# Side-chain edits in a nanobody against a Pseudomonas carrier domain

The target, from a Pseudomonas carrier domain-containing protein: MSFDTKMVDRHTVLAQVNHLMKEVAPQSVQDNPNLSFLEAGIDSMKLMLLVTRLEDQFQVEFQTDHLAPQFLGSPASVTALLLDHYLTV

The starting nanobody: DVQLVESGGGLVQPGGSLRLSCAYSGSISNPFSMDWYRQAPGKERELVAGILVGGEGYADSTNYADSVKGRFTISRDSAKNTVYLQMNSLKPEDTAVYYCNALVFIRGKLYLYWGQGTQVTVSS

Predicted structure:
Amino acid sequence: MSFDTKMVDRHTVLAQVNHLMKEVAPQSVQDNPNLSFLEAGIDSMKLMLLVTRLEDQFQVEFQTDHLAPQFLGSPASVTALLLDHYLTV
Amino acid sequence: DVQLVESGGGLVQPGGSLRLSCAYSGSISNPFSMDWYRQAPGKERELVAGILVGGEGYADSTNYADSVKGRFTISRDSAKNTVYLQMNSLKPEDTAVYYCNALVFIRGKLYLYWGQGTQVTVSS
């Protein structure tokens, strides 16, 4: 018996992003990945921690051009950013 | 060097209005986000309002504590490097020191900066 797991598919990455959100903000809204982090209950202090945790989890350093809400403003946008620009093979 | 300076606090009667300003300076062009917090004597600091600064072609995102929704409005003027908190229909329970902070990206790292605070007192 062998299990093959895609480590970089969208659902896996989004699940990891949601896990980190819950770690930094246990009371944040988790059921709408298109909701901005701020609207989900993640203030500036928690967002700073979240970005640090994301960089550590995925072993990336976000580039200056990507430090904007279209990329880092929601779970969905972060997931897309990681898949499109940082987790490519 | 980044500095945040709050202003606009003071004494106001219940039902009155105040506009707080948080001016930022130093080598930041745009913060990633800015928040207003408040802390009343003997209480924990609480988030009042926040703004996530939109990039080119994207609107800002805002959020408010339930206790201030419909009464307070956060906004920004990037030309003046300032974020505002318009506070209407003020109540005695809004009495607190109000702080702003800014989350800023500088040379590959995020930093969180705080102002020194401005006192708001709502009393009859």

The site was largely helical and hydrophobic, formed by the target's Leu38, Met45, Leu47, Met48, Val51, Leu67, Pro69 and Leu72, with Ser36, Asp43 and Ser44 offering hydrogen bonds. The nanobody met it with all three complementarity-determining regions (CDRs) and part of its framework. Numbering runs sequentially along each chain and follows no antibody scheme. All structures and binding effects were computed, and none was measured.

## Gly108 to Arg

Changing Gly108 to Arg in the nanobody's CDR3 left predicted binding unchanged. Glycine had made no lasting contact, whereas arginine formed a hydrogen bond to the backbone of the target's Phe62. A bond at an exposed edge competes with water, which may explain the lack of benefit. The starting design was retained.

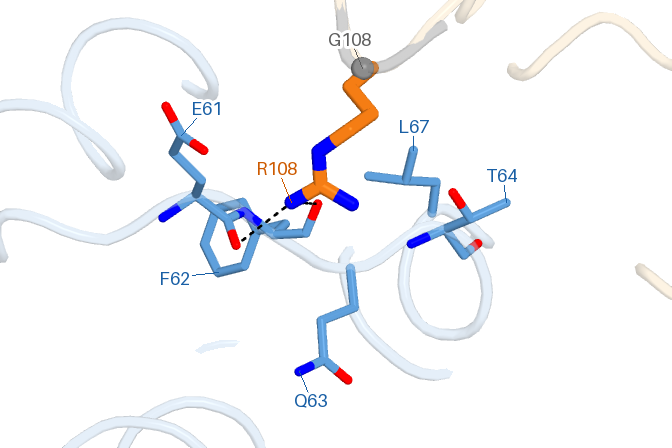
Gly108 to Arg near the target's Glu61, Phe62 and Thr64, with the old side chain gray, the new one orange and target residues blue. Only one of the repeated predictions is pictured each time, with dashes for its possible hydrogen bonds; the text counts only contacts that most of the models share.

## Tyr111 to Phe

Predicted binding was unaffected by Tyr111 to Phe, also in CDR3. Both rings only grazed the target's Met48, so the tyrosine hydroxyl apparently contributed little. The edit was not kept.

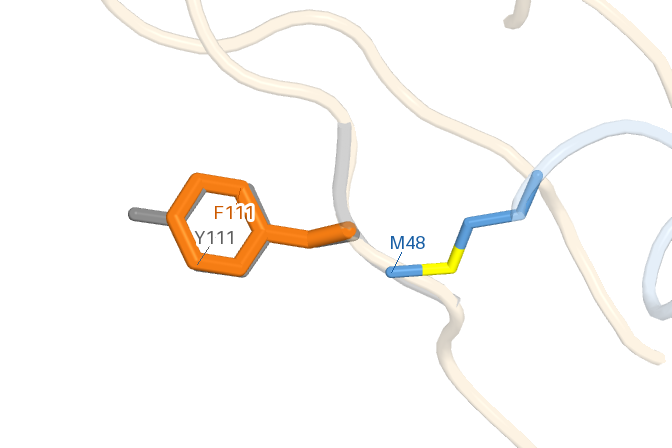
Tyr111 to Phe beside the target's Met48.

## Gly50 to Trp and Leu103 to Asp

Gly50 to Trp in CDR2, combined with Leu103 to Asp in CDR3, reduced predicted binding. The variant could not be placed reliably on the target and was dropped. Gly50 had lain just within reach of the target's Leu38, while Leu103 had packed against its Leu47 and Met48. Either a bulky ring in place of glycine or a charge against hydrophobic side chains could have been responsible.

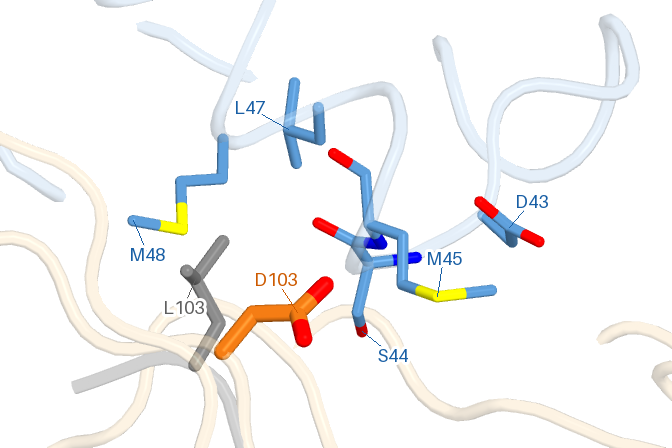
Leu103 to Asp, laid onto the earlier design's pose, near the target's Ser44, Leu47 and Met48.

## Leu52 to Ile and Val53 to Leu

The CDR2 pair Leu52 to Ile and Val53 to Leu made no appreciable difference to predicted binding. Ile52 rested on the target's Leu38 and Pro69 as leucine had, and position 53 still only brushed Pro69. These exchanges preserved both hydrophobic character and contacts, and neither was adopted.

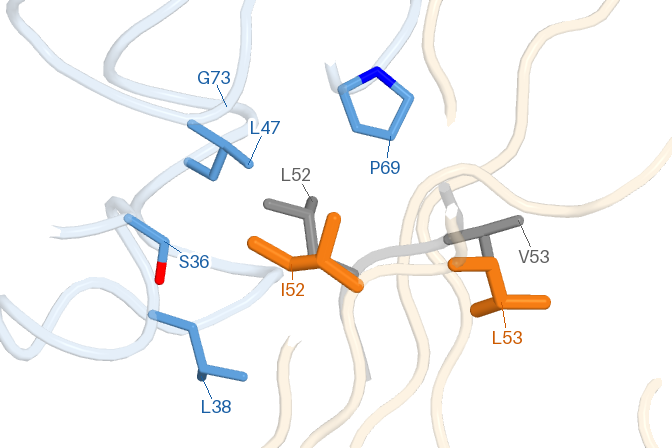
Leu52 to Ile and Val53 to Leu near the target's Leu38 and Pro69.

## Gly50 to Arg and Leu112 to Pro

With Gly50 to Arg and Leu112 to Pro, predicted binding was weaker. No dependable binding arrangement emerged, and the variant was set aside. Leu112 of CDR3 had covered the target's Ser44 and Met45. Proline has less reach and constrains the backbone, while arginine brought bulk and charge near the target's Leu38, but their effects could not be separated.

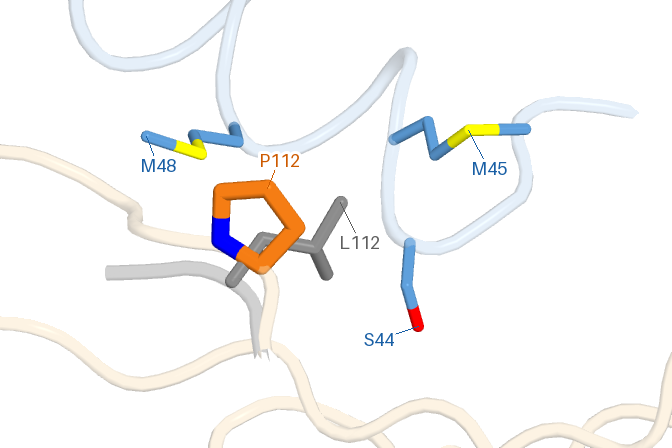
Leu112 to Pro, laid onto the earlier design's pose, near the target's Ser44, Met45 and Met48.

## Leu103 to Tyr and Leu112 to Ser

Replacing two CDR3 leucines, Leu103 to Tyr and Leu112 to Ser, was computed to be unfavorable. The modelled complex was too uncertain to supply new contacts. Together the leucines had covered the target's Ser44, Met45, Leu47 and Met48, a surface that a larger ring and a small polar group may have fitted poorly. Both leucines stayed.

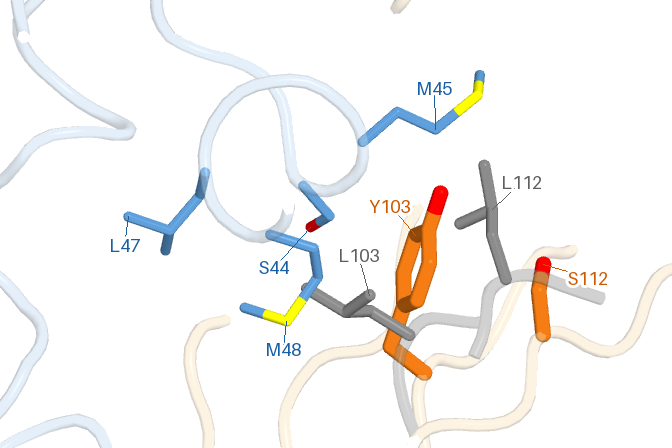
Leu103 to Tyr and Leu112 to Ser near the target's Ser44, Met45, Leu47 and Met48.

## Ile51 to Val

After Ile51 to Val in CDR2, predicted binding was about the same. Either residue made only glancing contact with the target's Leu38, so removing one carbon probably cost the interface little. The starting design remained the best design so far.

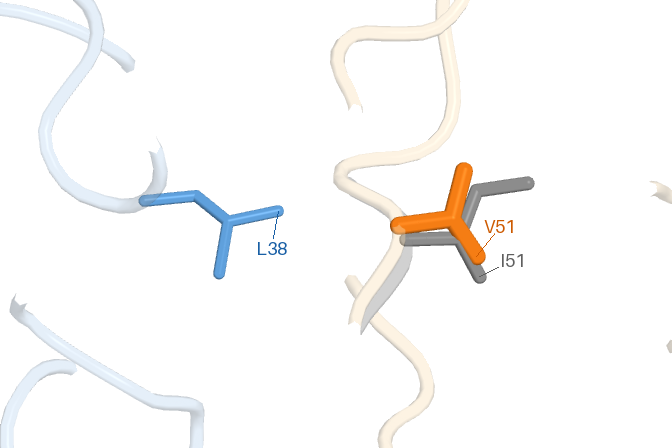
Ile51 to Val beside the target's Leu38.

## Met34 to Ala

Met34 to Ala in CDR1 improved predicted binding. The contacts did not explain this, since both residues scarcely reached the target's Ser44. Position 34 lies between the nanobody's Ser33 and Asp35, both hydrogen bonded to Ser44, so a smaller side chain might have let that segment settle differently. This variant became the best design so far.

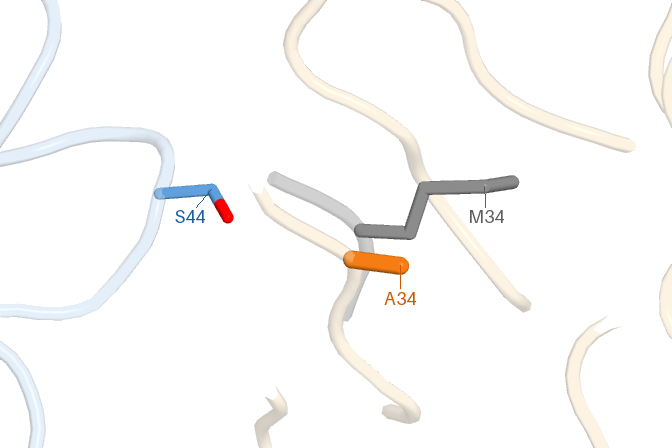
Met34 to Ala near the target's Ser44.

## Ile51 to Leu and Leu103 to Val

Predicted binding fell when Ile51 to Leu and Leu103 to Val were added to the Ala34 design. The nanobody no longer had a well-defined placement, and both edits were discarded. Ile51 had been marginal to the target's Leu38, whereas Leu103 had pressed on its Leu47 and Met48. Valine may have been too short for that role, although an effect of Leu51 on CDR2 could not be excluded.

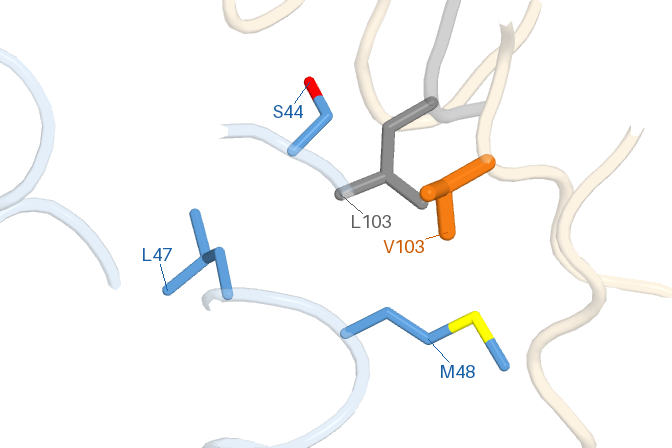
Leu103 to Val near the target's Ser44, Leu47 and Met48.

## Val53 to Ile and Gly108 to Arg

Together, Val53 to Ile and Gly108 to Arg gave stronger predicted binding. Ile53, like valine, hardly touched the target's Pro69. Gly108 had skimmed the target's Thr64 and Leu67, and arginine now formed a salt bridge with its Glu61. That charge pairing was a plausible contributor, but Arg108 alone had been neutral in the starting design, so the gain could not be assigned to either edit. Both were carried forward with Ala34.

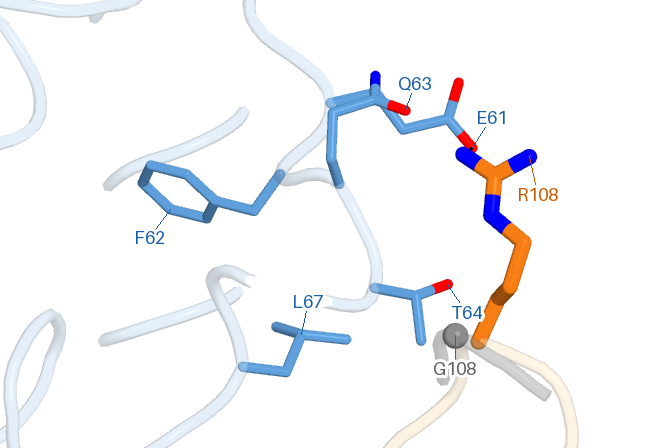
Gly108 to Arg near the target's Glu61, Thr64 and Leu67.

## Leu52 to Tyr and Asn101 to His

Leu52 to Tyr in CDR2 with Asn101 to His in CDR3 weakened predicted binding. Tyrosine kept leucine's contacts with the target's Leu38, Pro69 and Gly73, reached its Ser36, Phe37 and Leu47, and hydrogen bonded to the backbone of its Leu38 and Ile42. His101 lacked asparagine's light contact with the target's Ser44 and Met45.

Elsewhere, the nanobody's Leu103 gained contact with Ser44, but its Tyr37 and Trp114 left Met45 and its Ser61 lost a hydrogen bond to Ser36. Local gains seemed to have come at the expense of framework contacts, and neither edit was kept.

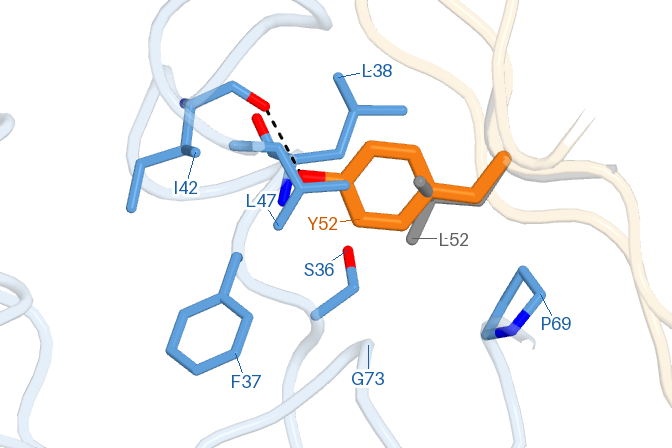
Leu52 to Tyr among the target's Ser36, Phe37, Leu38, Ile42, Leu47 and Pro69.

## Tyr111 to Phe

Made on the design carrying Ala34, Ile53 and Arg108, Tyr111 to Phe again left predicted binding unchanged. Tyrosine's faint contact with the target's Met48 disappeared, consistent with a peripheral role for this position. Tyr111 was retained.

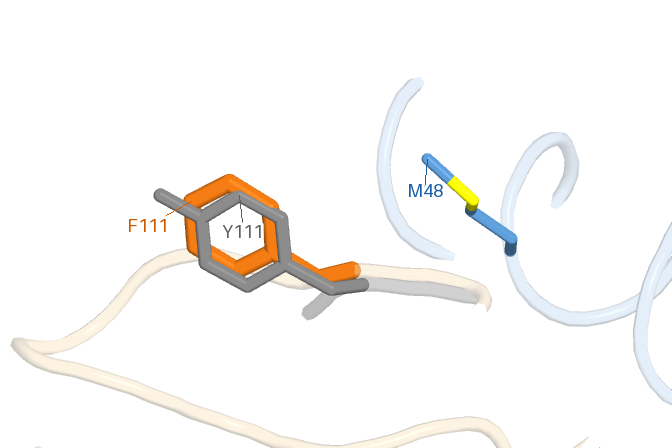
Tyr111 to Phe near the target's Met48.

## Leu110 to Gly

Leu110 to Gly in CDR3 made predicted binding much stronger. Leucine had packed against the target's Met48 and Val51, while glycine merely grazed Met48. In exchange, the nanobody's Arg108 settled against the target's Thr64, and Tyr58 in CDR2 gained both packing on the target's Pro69 and a hydrogen bond to its backbone.

Removing bulk, or freeing the loop backbone, may have allowed the whole nanobody to seat better. A hydrophobic contact can look useful while hindering the fit elsewhere. This variant became the best design so far.

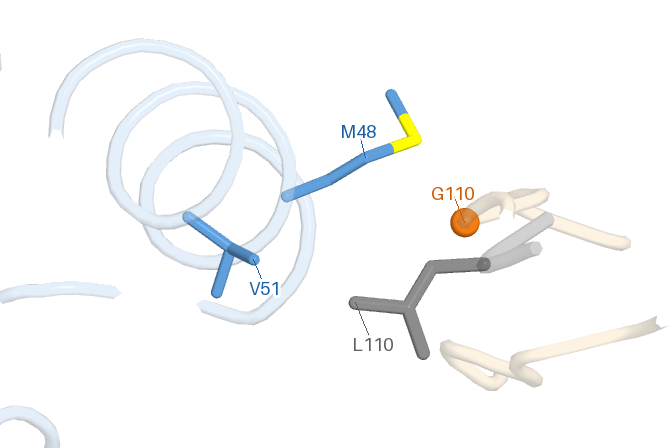
Leu110 to Gly beside the target's Met48 and Val51.

## Ser33 to Gly and Leu103 to Gln

Ser33 to Gly in CDR1 together with Leu103 to Gln was computed to be strongly unfavorable. Glycine gave up serine's hydrogen bond to the target's Ser44. Gln103 made its own bond to Ser44 and packed against it and Met48, but lost leucine's contact with the target's Leu47.

The nanobody's Leu52 picked up that contact while leaving the target's Gly73, and its Phe105 reached Met48. Its own Leu47 left the target's Asp43, and its Tyr58 lost the bond to Pro69. The new hydrogen bond apparently could not offset this rearrangement, and the pair was dropped.

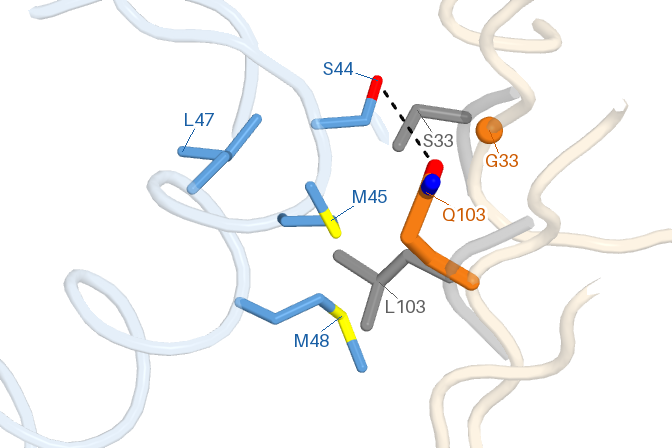
Leu103 to Gln and Ser33 to Gly near the target's Ser44, Leu47 and Met48.

## Asp35 to Asn

Predicted binding was reduced by Asp35 to Asn in CDR1. Aspartate had sat close to the target's Asp43, and asparagine removed that pairing of like charges while keeping hydrogen bonds to the side chain and backbone of the target's Ser44. However, packing on Ser44 was lost, as was the bond from the nanobody's Tyr58 to Pro69. A carboxylate generally accepts hydrogen bonds more strongly than an amide, which may have outweighed the repulsion. Asp35 stayed.

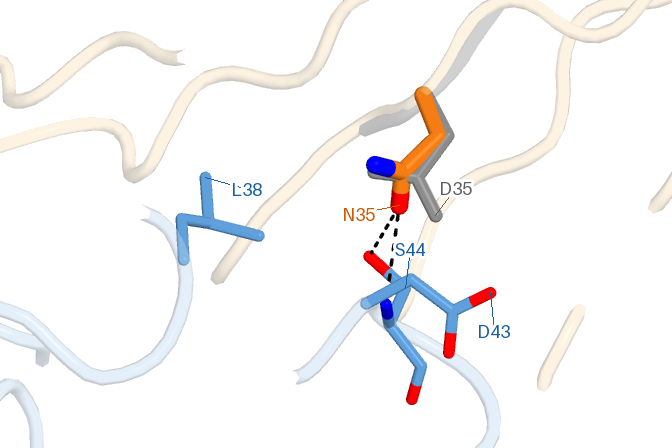
Asp35 to Asn near the target's Asp43 and Ser44.

## Leu52 to Phe

Leu52 to Phe was neutral for predicted binding. The ring extended leucine's contacts to the target's Ser36, Phe37 and Leu47, but the nanobody's Tyr58 lost its bond and packing with Pro69, and its Ser61 lost the bond to Ser36. Gains and losses appeared to cancel, and leucine was kept.

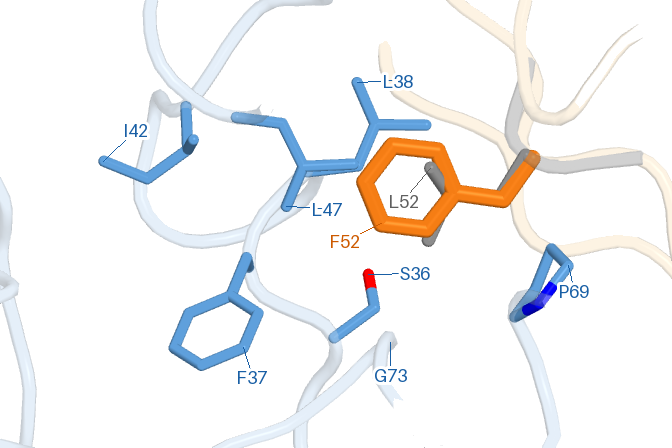
Leu52 to Phe among the target's Ser36, Phe37, Leu38, Leu47, Pro69 and Gly73.

## What the target asked of a binder

The best design overall carried Met34 to Ala, Val53 to Ile, Gly108 to Arg and Leu110 to Gly. Its interface was modelled with confidence, and its predicted binding was far stronger than at the start.

Its sequence: DVQLVESGGGLVQPGGSLRLSCAYSGSISNPFSADWYRQAPGKERELVAGILIGGEGYADSTNYADSVKGRFTISRDSAKNTVYLQMNSLKPEDTAVYYCNALVFIRRKGYLYWGQGTQVTVSS

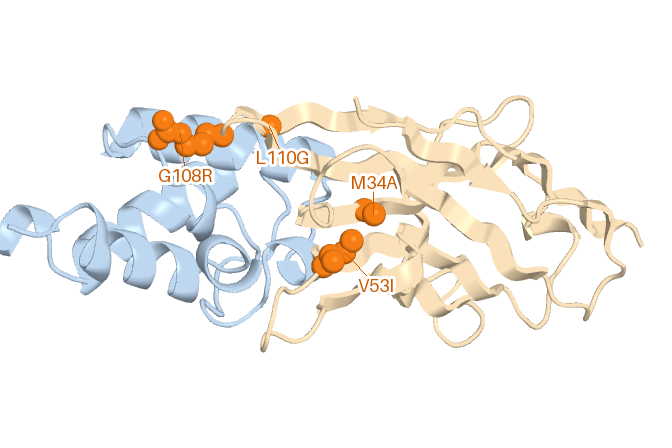
The final complex, with the target pale blue, the nanobody pale orange and side chains that differ from the start as orange spheres.

The predictions favored hydrophobic cover for the target's helical face. The nanobody's Leu103 lay on the target's Leu47 and Met48, Leu112 on Met45 and Met48, and Leu52 on Leu38 and Pro69. Its Phe32 and Phe105, never edited, flanked the target's Leu67. Around this core, the nanobody's Ser33 and Asp35 hydrogen bonded to the target's Ser44, Tyr37 to Asp43, Ser61 to Ser36, and Asn63 and Tyr58 to the backbone of Leu38 and Pro69, respectively.

The predictions also favored small residues at nanobody positions 34 and 110, and the pairing of Ile53 with Arg108. That arginine finally lay along the target's Gln63, Thr64 and Leu67, without the earlier salt bridge. They argued against replacing Asp35 with Asn and gave no reward for aromatic bulk at position 52. Every variant that replaced Gly50, Leu103 or Leu112 had weaker predicted binding, so those residues were best left alone, although each was only ever changed alongside another edit.